Side-chain variants of a minibinder against human NKG2D

The starting design is an 87-residue minibinder that the prediction cannot place on its target with any confidence. That target is the C-type lectin domain of human NKG2-D type II integral membrane protein (NKG2D), an activating receptor of natural killer cells.

Target sequence: PCPKNWICYKNNCYQFFDESKNWYESQASCMSQNASLLKVYSKEDQDLLKLVKSYHWMGLVHIPTNGSWQWEDGSILSPNLLTIIEMQKGDCALYASSFKGYIENCSTPNTYICMQ

Starting binder: GIELTDSTVTIDDGGGEIHTHDFLVVLDGIEYDGEITIKRDKNDLDVFSFKEILVYLDGVEMTEEVLDKFDELPAALREAAINAVRQ

This is the structural model for those sequences.
Amino acid sequence: PCPKNWICYKNNCYQFFDESKNWYESQASCMSQNASLLKVYSKEDQDLLKLVKSYHWMGLVHIPTNGSWQWEDGSILSPNLLTIIEMQKGDCALYASSFKGYIENCSTPNTYICMQ
Amino acid sequence: GIELTDSTVTIDDGGGEIHTHDFLVVLDGIEYDGEITIKRDKNDLDVFSFKEILVYLDGVEMTEEVLDKFDELPAALREAAINAVRQ
């Protein structure tokens, strides 16, 4: 069961927010809704994400001390799940179609995707 | 290269400038056209958010196919669009 007006797909709930916020503000907005920023974990189970044509914050961050990209839940990004593209220097990533992550400065405002 | 052709500017509900640039690009000998949309922050004119890229071949949208094959293209388009706005 998903919150009212959220998209239910293959046991996950998604909401797209058109208000532009930096990554931290976007994270806080998702948390206020008992959710987190988008986590991409499966091309098969999340194939609805192929329909996304815009760029949105997701819950993927670069951990400077060890150089890895991690989701909010602490799991490490799987190597073949996303193509990571350095569009800008930064420690946060935007999601876009075809399972691509675009590196961006965490302070840049963008629309965002929340997920339960 | 990327050739920016036409541009338009509108103001969104939040007061930021929405810049849409039409472009032409030749990739592996094929000429594509498209548009890139960025938003200029109303409070900091050096900050841009990335809105959308659309790519067409002969009027048929091929955004996903082209961006999957040429993964450097979004960064190049973003840089060109930002530079055009700053001129």
């Amino acid at each position: 069961p998903c919150p009212k007006n959220w998209i239910c797909y293959k046991n996950n709930c998604y909401q797209f927010f058109d208000e532009s916020k930096n990554w931290y503000e976007s994270q806080a907005s998702c948390m206020s809704q008992n959710a987190s920023l988008l986590k991409v974990y499966s091309k098969e189970d999340q194939d609805l994400l192929k329909l996304v044509k815009s760029y949105h914050w997701m819950g993927l961050v670069h951990i400077p001390t060890n150089g890895s990209w991690q989701w909010e839940d602490g799991s490490i990004l799987s190597p073949n799940l996303l193509t990571i593209i350095e569009m800008q220097k930064g420690d946060c990533a935007l999601y876009a179609s075809s399972f691509k992550g675009y590196i961006e400065n965490c302070s840049t405002p963008n629309t965002y995707i929340c997920m339960q | 290269g990327i050739e920016l052709t036409d541009s338009t500017v509108t103001i969104d509900d939040g007061g930021g400038e929405i810049h849409t640039h039409d472009f032409l690009v030749v990739l592996d000998g094929i000429e594509y056209d498209g548009e890139i949309t960025i938003k200029r922050d109303k409070n900091d004119l050096d900050v841009f958010s990335f809105k959308e890229i659309l790519v067409y071949l002969d009027g048929v949208e091929m955004t996903e196919e082209v961006l999957d094959k040429f993964d450097e293209l979004p960064a190049a388009l973003r840089e060109a669009a930002i530079n055009a706005v700053r001129q």

Every structure and binding effect described here is computed, a presumably reasonable estimate that has not been measured.

(1) E to D at position 64, in the binder's first helix, is predicted to be slightly advantageous. The binder now takes a defined pose, with D64 hydrogen-bonded to target S97 and S98. Aspartate keeps the charge on a shorter side chain, which may hold it at a better distance from the serines. This design becomes the current lead.

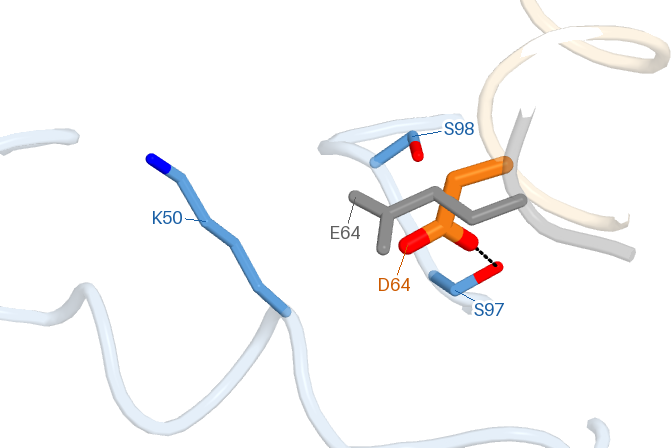
E to D at position 64, with the old side chain gray, the new one orange, and target K50, S97 and S98 blue. Only one of the repeated predictions is pictured each time, with dashes for its possible hydrogen bonds; the text follows the consensus of the predictions, so the two can differ.

(2) With H to F at position 21, in the second strand, computed binding goes down. H21 has no consistent contact with the target, yet the pose becomes uncertain when it is replaced, so the contacts offer no explanation. The current lead stands.

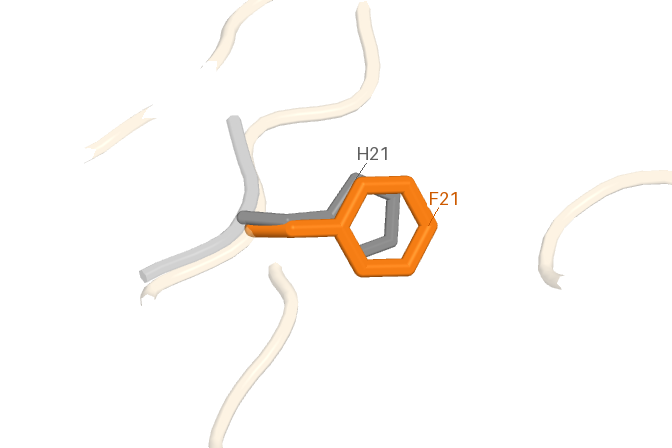
H to F at position 21, with no target residue near enough to draw.

(3) A design with L to Y at position 67, in the first helix, is predicted to bind worse. L67 only grazes target Y55, K100 and Y102, and with tyrosine no reliable pose emerges. The larger, hydroxyl-bearing side chain may fit poorly in this setting, and the mutation is dropped.

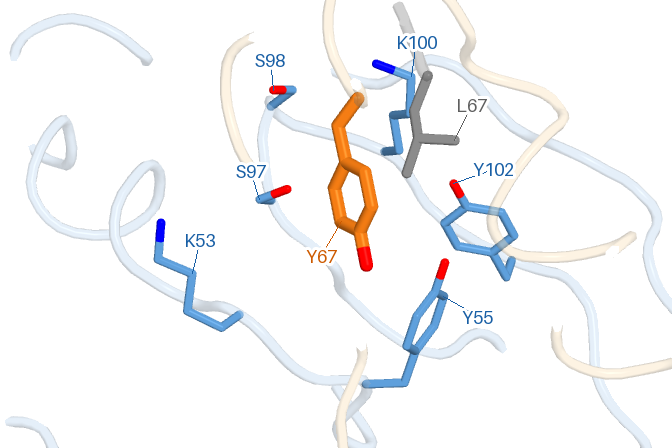
L to Y at position 67, shown with target K53, Y55, S97, S98, K100 and Y102.

(4) E to M at position 52, in the fourth strand, makes the modelled interaction stronger and is carried forward. Glutamate brushes target K53, S54 and Y55, while methionine brushes K53 and Y55. Such light contacts explain little, though an uncharged residue may be easier to shield from water here.

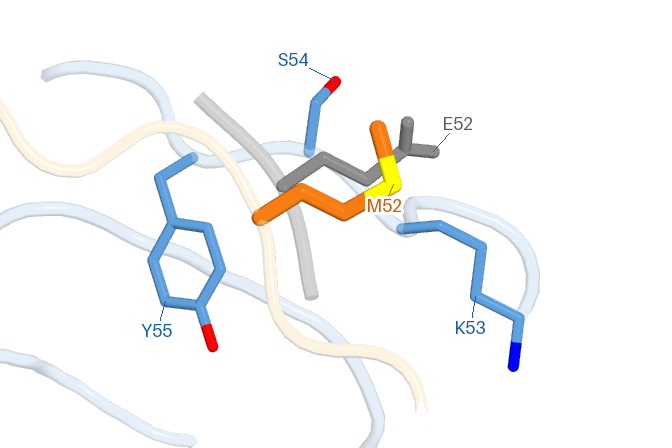
E to M at position 52, beside target K53, S54 and Y55.

(5) Combining M to Q at position 52 with L to F at position 67 raises computed binding, and both mutations enter the current lead. Q52 keeps the light contact with target K53 and Y55. Position 67 trades packing against target K100 for packing against Y102, plausibly a favorable meeting of aromatic rings. Elsewhere, binder F50 gains a backbone hydrogen bond to target N110, D64 a salt bridge with target K100, and P74 contact with target I85. Neither mutation can be credited alone.

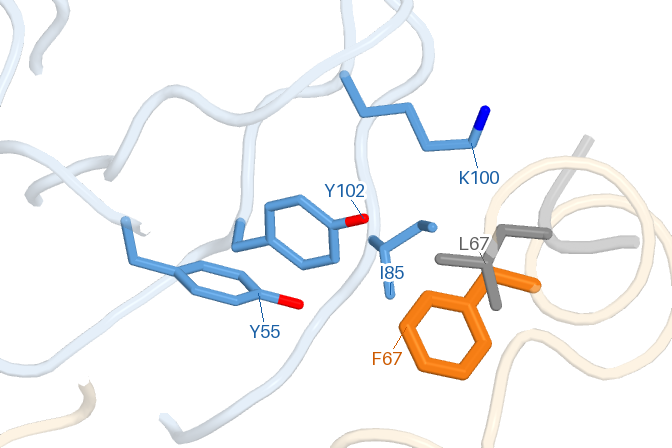
L to F at position 67, with target Y55, I85, K100 and Y102.

(6) A design carrying K to L at position 51, D to Q at position 64 and P to Y at position 74 is expected to be a weaker binder and is set aside. The pose changes: the backbone at binder position 51 pairs with target I84 instead of Y55, and its leucine rests on target N80. Q64 merely skims target Y55, giving up the bonds to S97, S98 and K100. In the second helix, P74 lies against target I85, M87 and Y102, whereas Y74 meets I85 and K100 and hydrogen-bonds to T83. The new contacts apparently do not make up for the old.

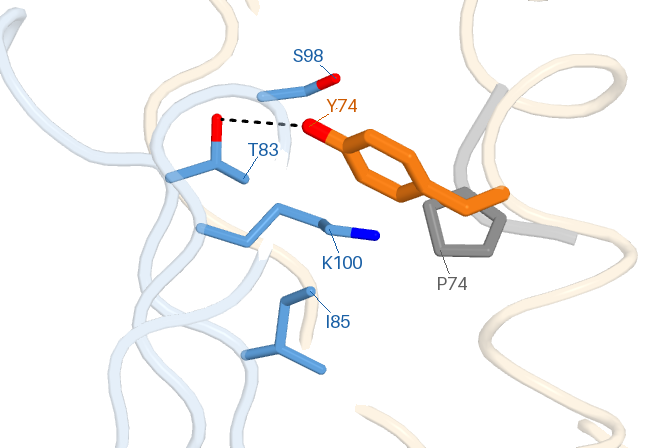
P to Y at position 74, with the old binder laid onto the new pose beside target T83, I85, S98 and K100.

(7) G to F at position 14, in a loop, is predicted to be advantageous and is kept. Glycine makes no lasting contact, while phenylalanine lies against target D18 and E19. The ring probably extends the interface by covering the nonpolar parts of these acidic residues.

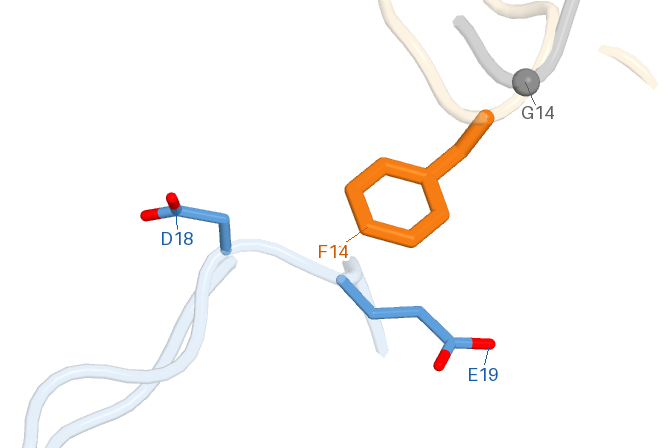
G to F at position 14, next to target D18 and E19.

(8) With Q to T at position 52 and D to H at position 64, the modelled interaction gets much weaker. In the current lead, Q52 hydrogen-bonds to the backbone of target K53, and D64 to target S97 and S98, but the new design cannot be reliably placed. Threonine may be too short to reach, and histidine lacks the carboxylate, though the effects cannot be separated. Neither is kept.

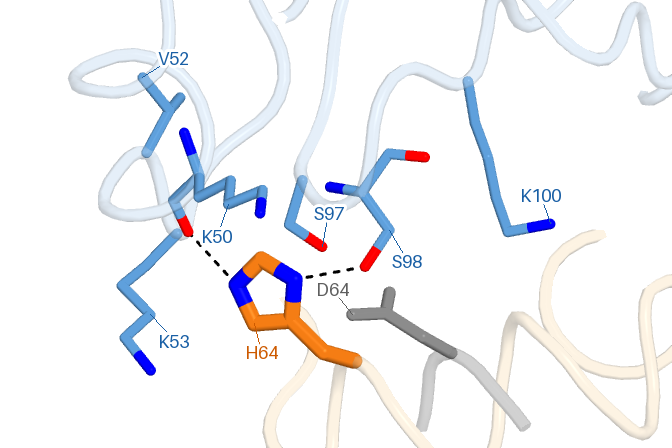
D to H at position 64, among target K50, V52, K53, S97, S98 and K100.

(9) A to W at position 75, in the second helix, is predicted to be severely damaging. Alanine sits against target M87, and tryptophan also reaches Q88 and Y102. Binder Q52, D64 and D71 gain contacts with target S54, K53 and I85, respectively. However, binder S49 loses its hydrogen bond to the target P109 backbone, while F50 and P74 lose their packing against target M87 and I85. The bulky ring likely wedges a close-fitting patch apart, so alanine stays.

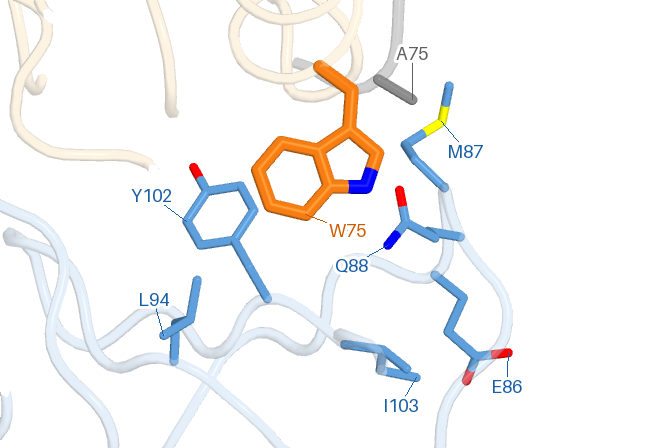
A to W at position 75, with target E86, M87, Q88, L94, Y102 and I103.

(10) Computed binding goes up slightly with D to K at position 13. This loop aspartate has no regular partner, whereas lysine forms a salt bridge with target D18. A positive charge seems to suit this acidic stretch of the target, and the mutation joins the current lead.

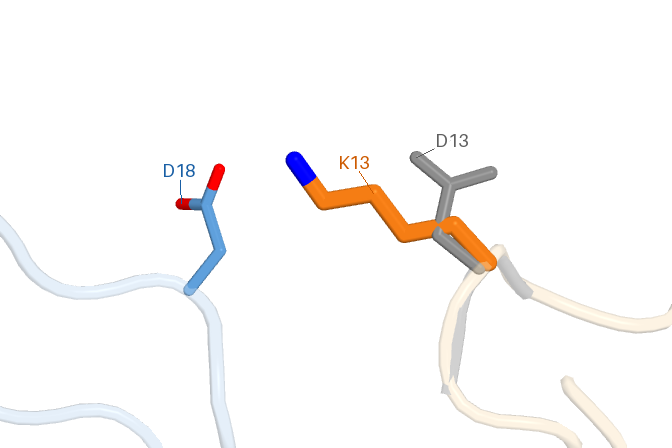
D to K at position 13, near target D18.

(11) Together, K to T at position 39, K to P at position 51 and F to I at position 67 give a design predicted to bind far worse, which is discarded. No dependable pose remains. In the current lead, K39 in the third strand grazes target S20, K51 pairs backbone to backbone with target Y55, and F67 rests on target Y102. Proline lacks an amide hydrogen and distorts strands, making it a plausible but unproven cause.

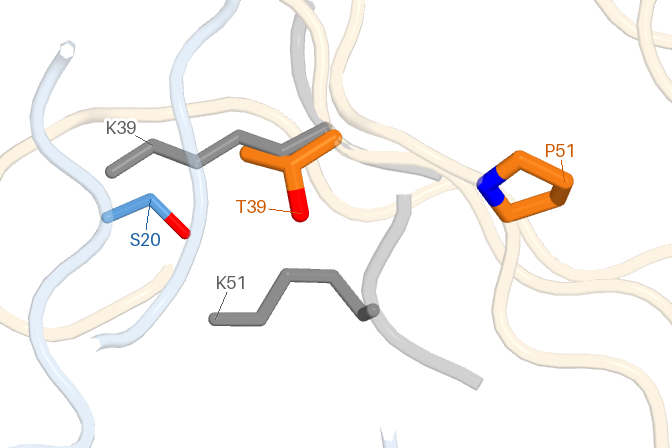
K to P at position 51 and K to T at position 39, with target S20 and the old binder laid onto the new pose.

(12) K to S at position 39, K to L at position 51 and R to K at position 78 make the modelled interaction weaker, leaving the current lead unchanged. S39 no longer reaches target S20, while L51 keeps the backbone bond to target Y55. In the second helix, K78 retains arginine's contact with target M87 and its bonds to Q88 and E104, but stops packing against Q88. Binder Q52, I53 and F67 lose contacts with target K53, Y55 and Y102. These losses may outweigh new contacts from binder S49, D64 and D71 to target S20, K53 and I85.

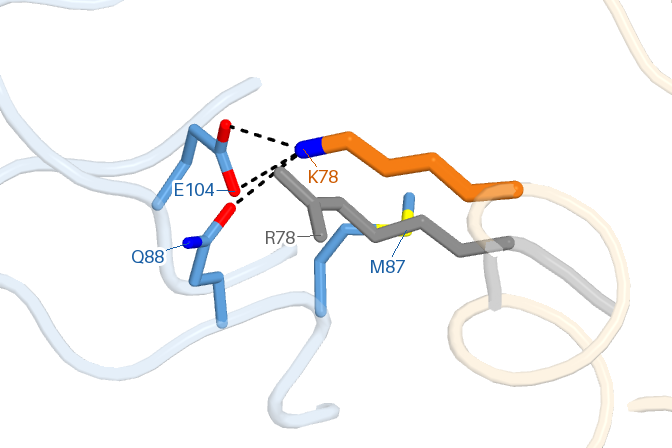
R to K at position 78, with target M87, Q88 and E104.

(13) D to N at position 41, in a loop, sends computed binding sharply down and is not retained. Both residues only skim target P109, so the local contacts do not explain the drop. Farther away, binder F50 and P74 lose their packing against target Y55 and M87, and R78 loses its hydrogen bond to target Q88. The aspartate may support the fit indirectly.

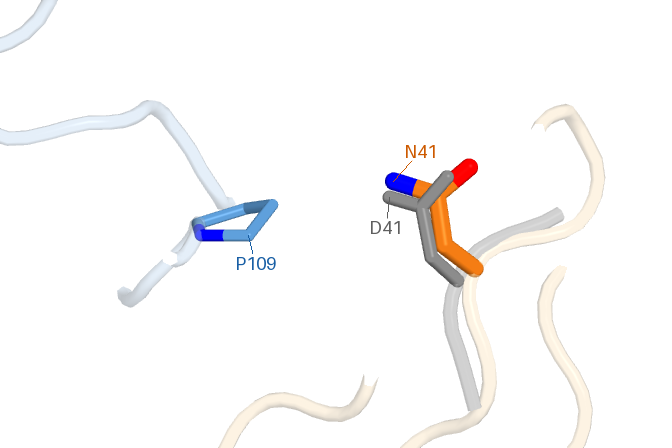
D to N at position 41, beside target P109.

(14) With H to F at position 21, K to S at position 39 and F to V at position 50, the design is expected to be a stronger binder and becomes the current lead. Position 21 still makes no consistent contact, and S39 gives up lysine's light touch on target S20. V50 packs against target Y55 and M87 as phenylalanine does, but without the backbone bond to N110. Binder S49 also loses contact with target N110, and R78 its salt bridge with target E104. These contacts do not explain the gain, and no single mutation can claim it. F21, predicted to be damaging alone in design 2, is at least tolerated in this combination.

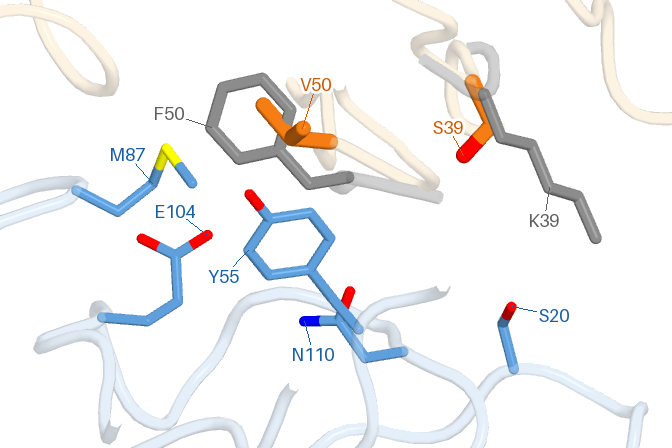
F to V at position 50 and K to S at position 39, with target S20, Y55, M87, E104 and N110.

Design 14 is the best overall, with a confidently modelled interface and far better predicted binding than the start.

Final binder: GIELTDSTVTIDKFGGEIHTFDFLVVLDGIEYDGEITISRDKNDLDVFSVKQILVYLDGVEMTDEVFDKFDELPAALREAAINAVRQ

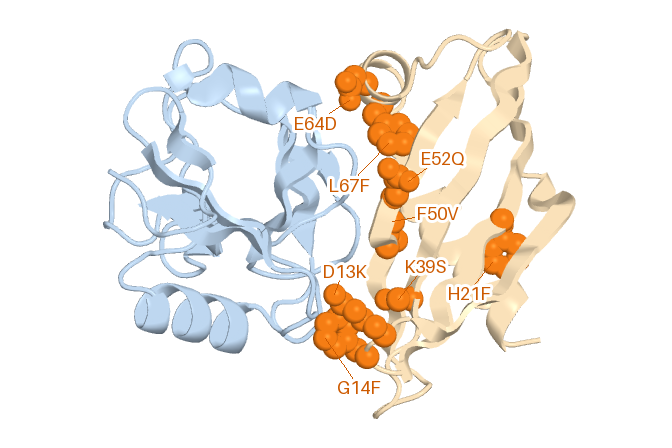
The final complex, with the target pale blue, the binder pale orange and side chains that differ from the start as orange spheres.

The predictions favor a binder strand that pairs with the target Y55 backbone through position 51, flanked by hydrophobic V50 and I53, with S49 bonding to the target P109 backbone. In the first helix, they favor aspartate at 64 for target S97 and S98, and phenylalanine at 67 for target Y102, while acidic E61 and D68 meet target K53 and K100. In the second helix, compact P74 and A75 cover the patch formed by target I85, M87 and Y102, and R78 reaches target Q88. A positive residue at 13 and an aromatic one at 14 suit target D18 and E19.

The predictions argue against tryptophan at 75, asparagine at 41 and tyrosine at 67. Proline at 51 and glutamine or histidine at 64 also look best avoided, although that evidence comes only from combined mutations.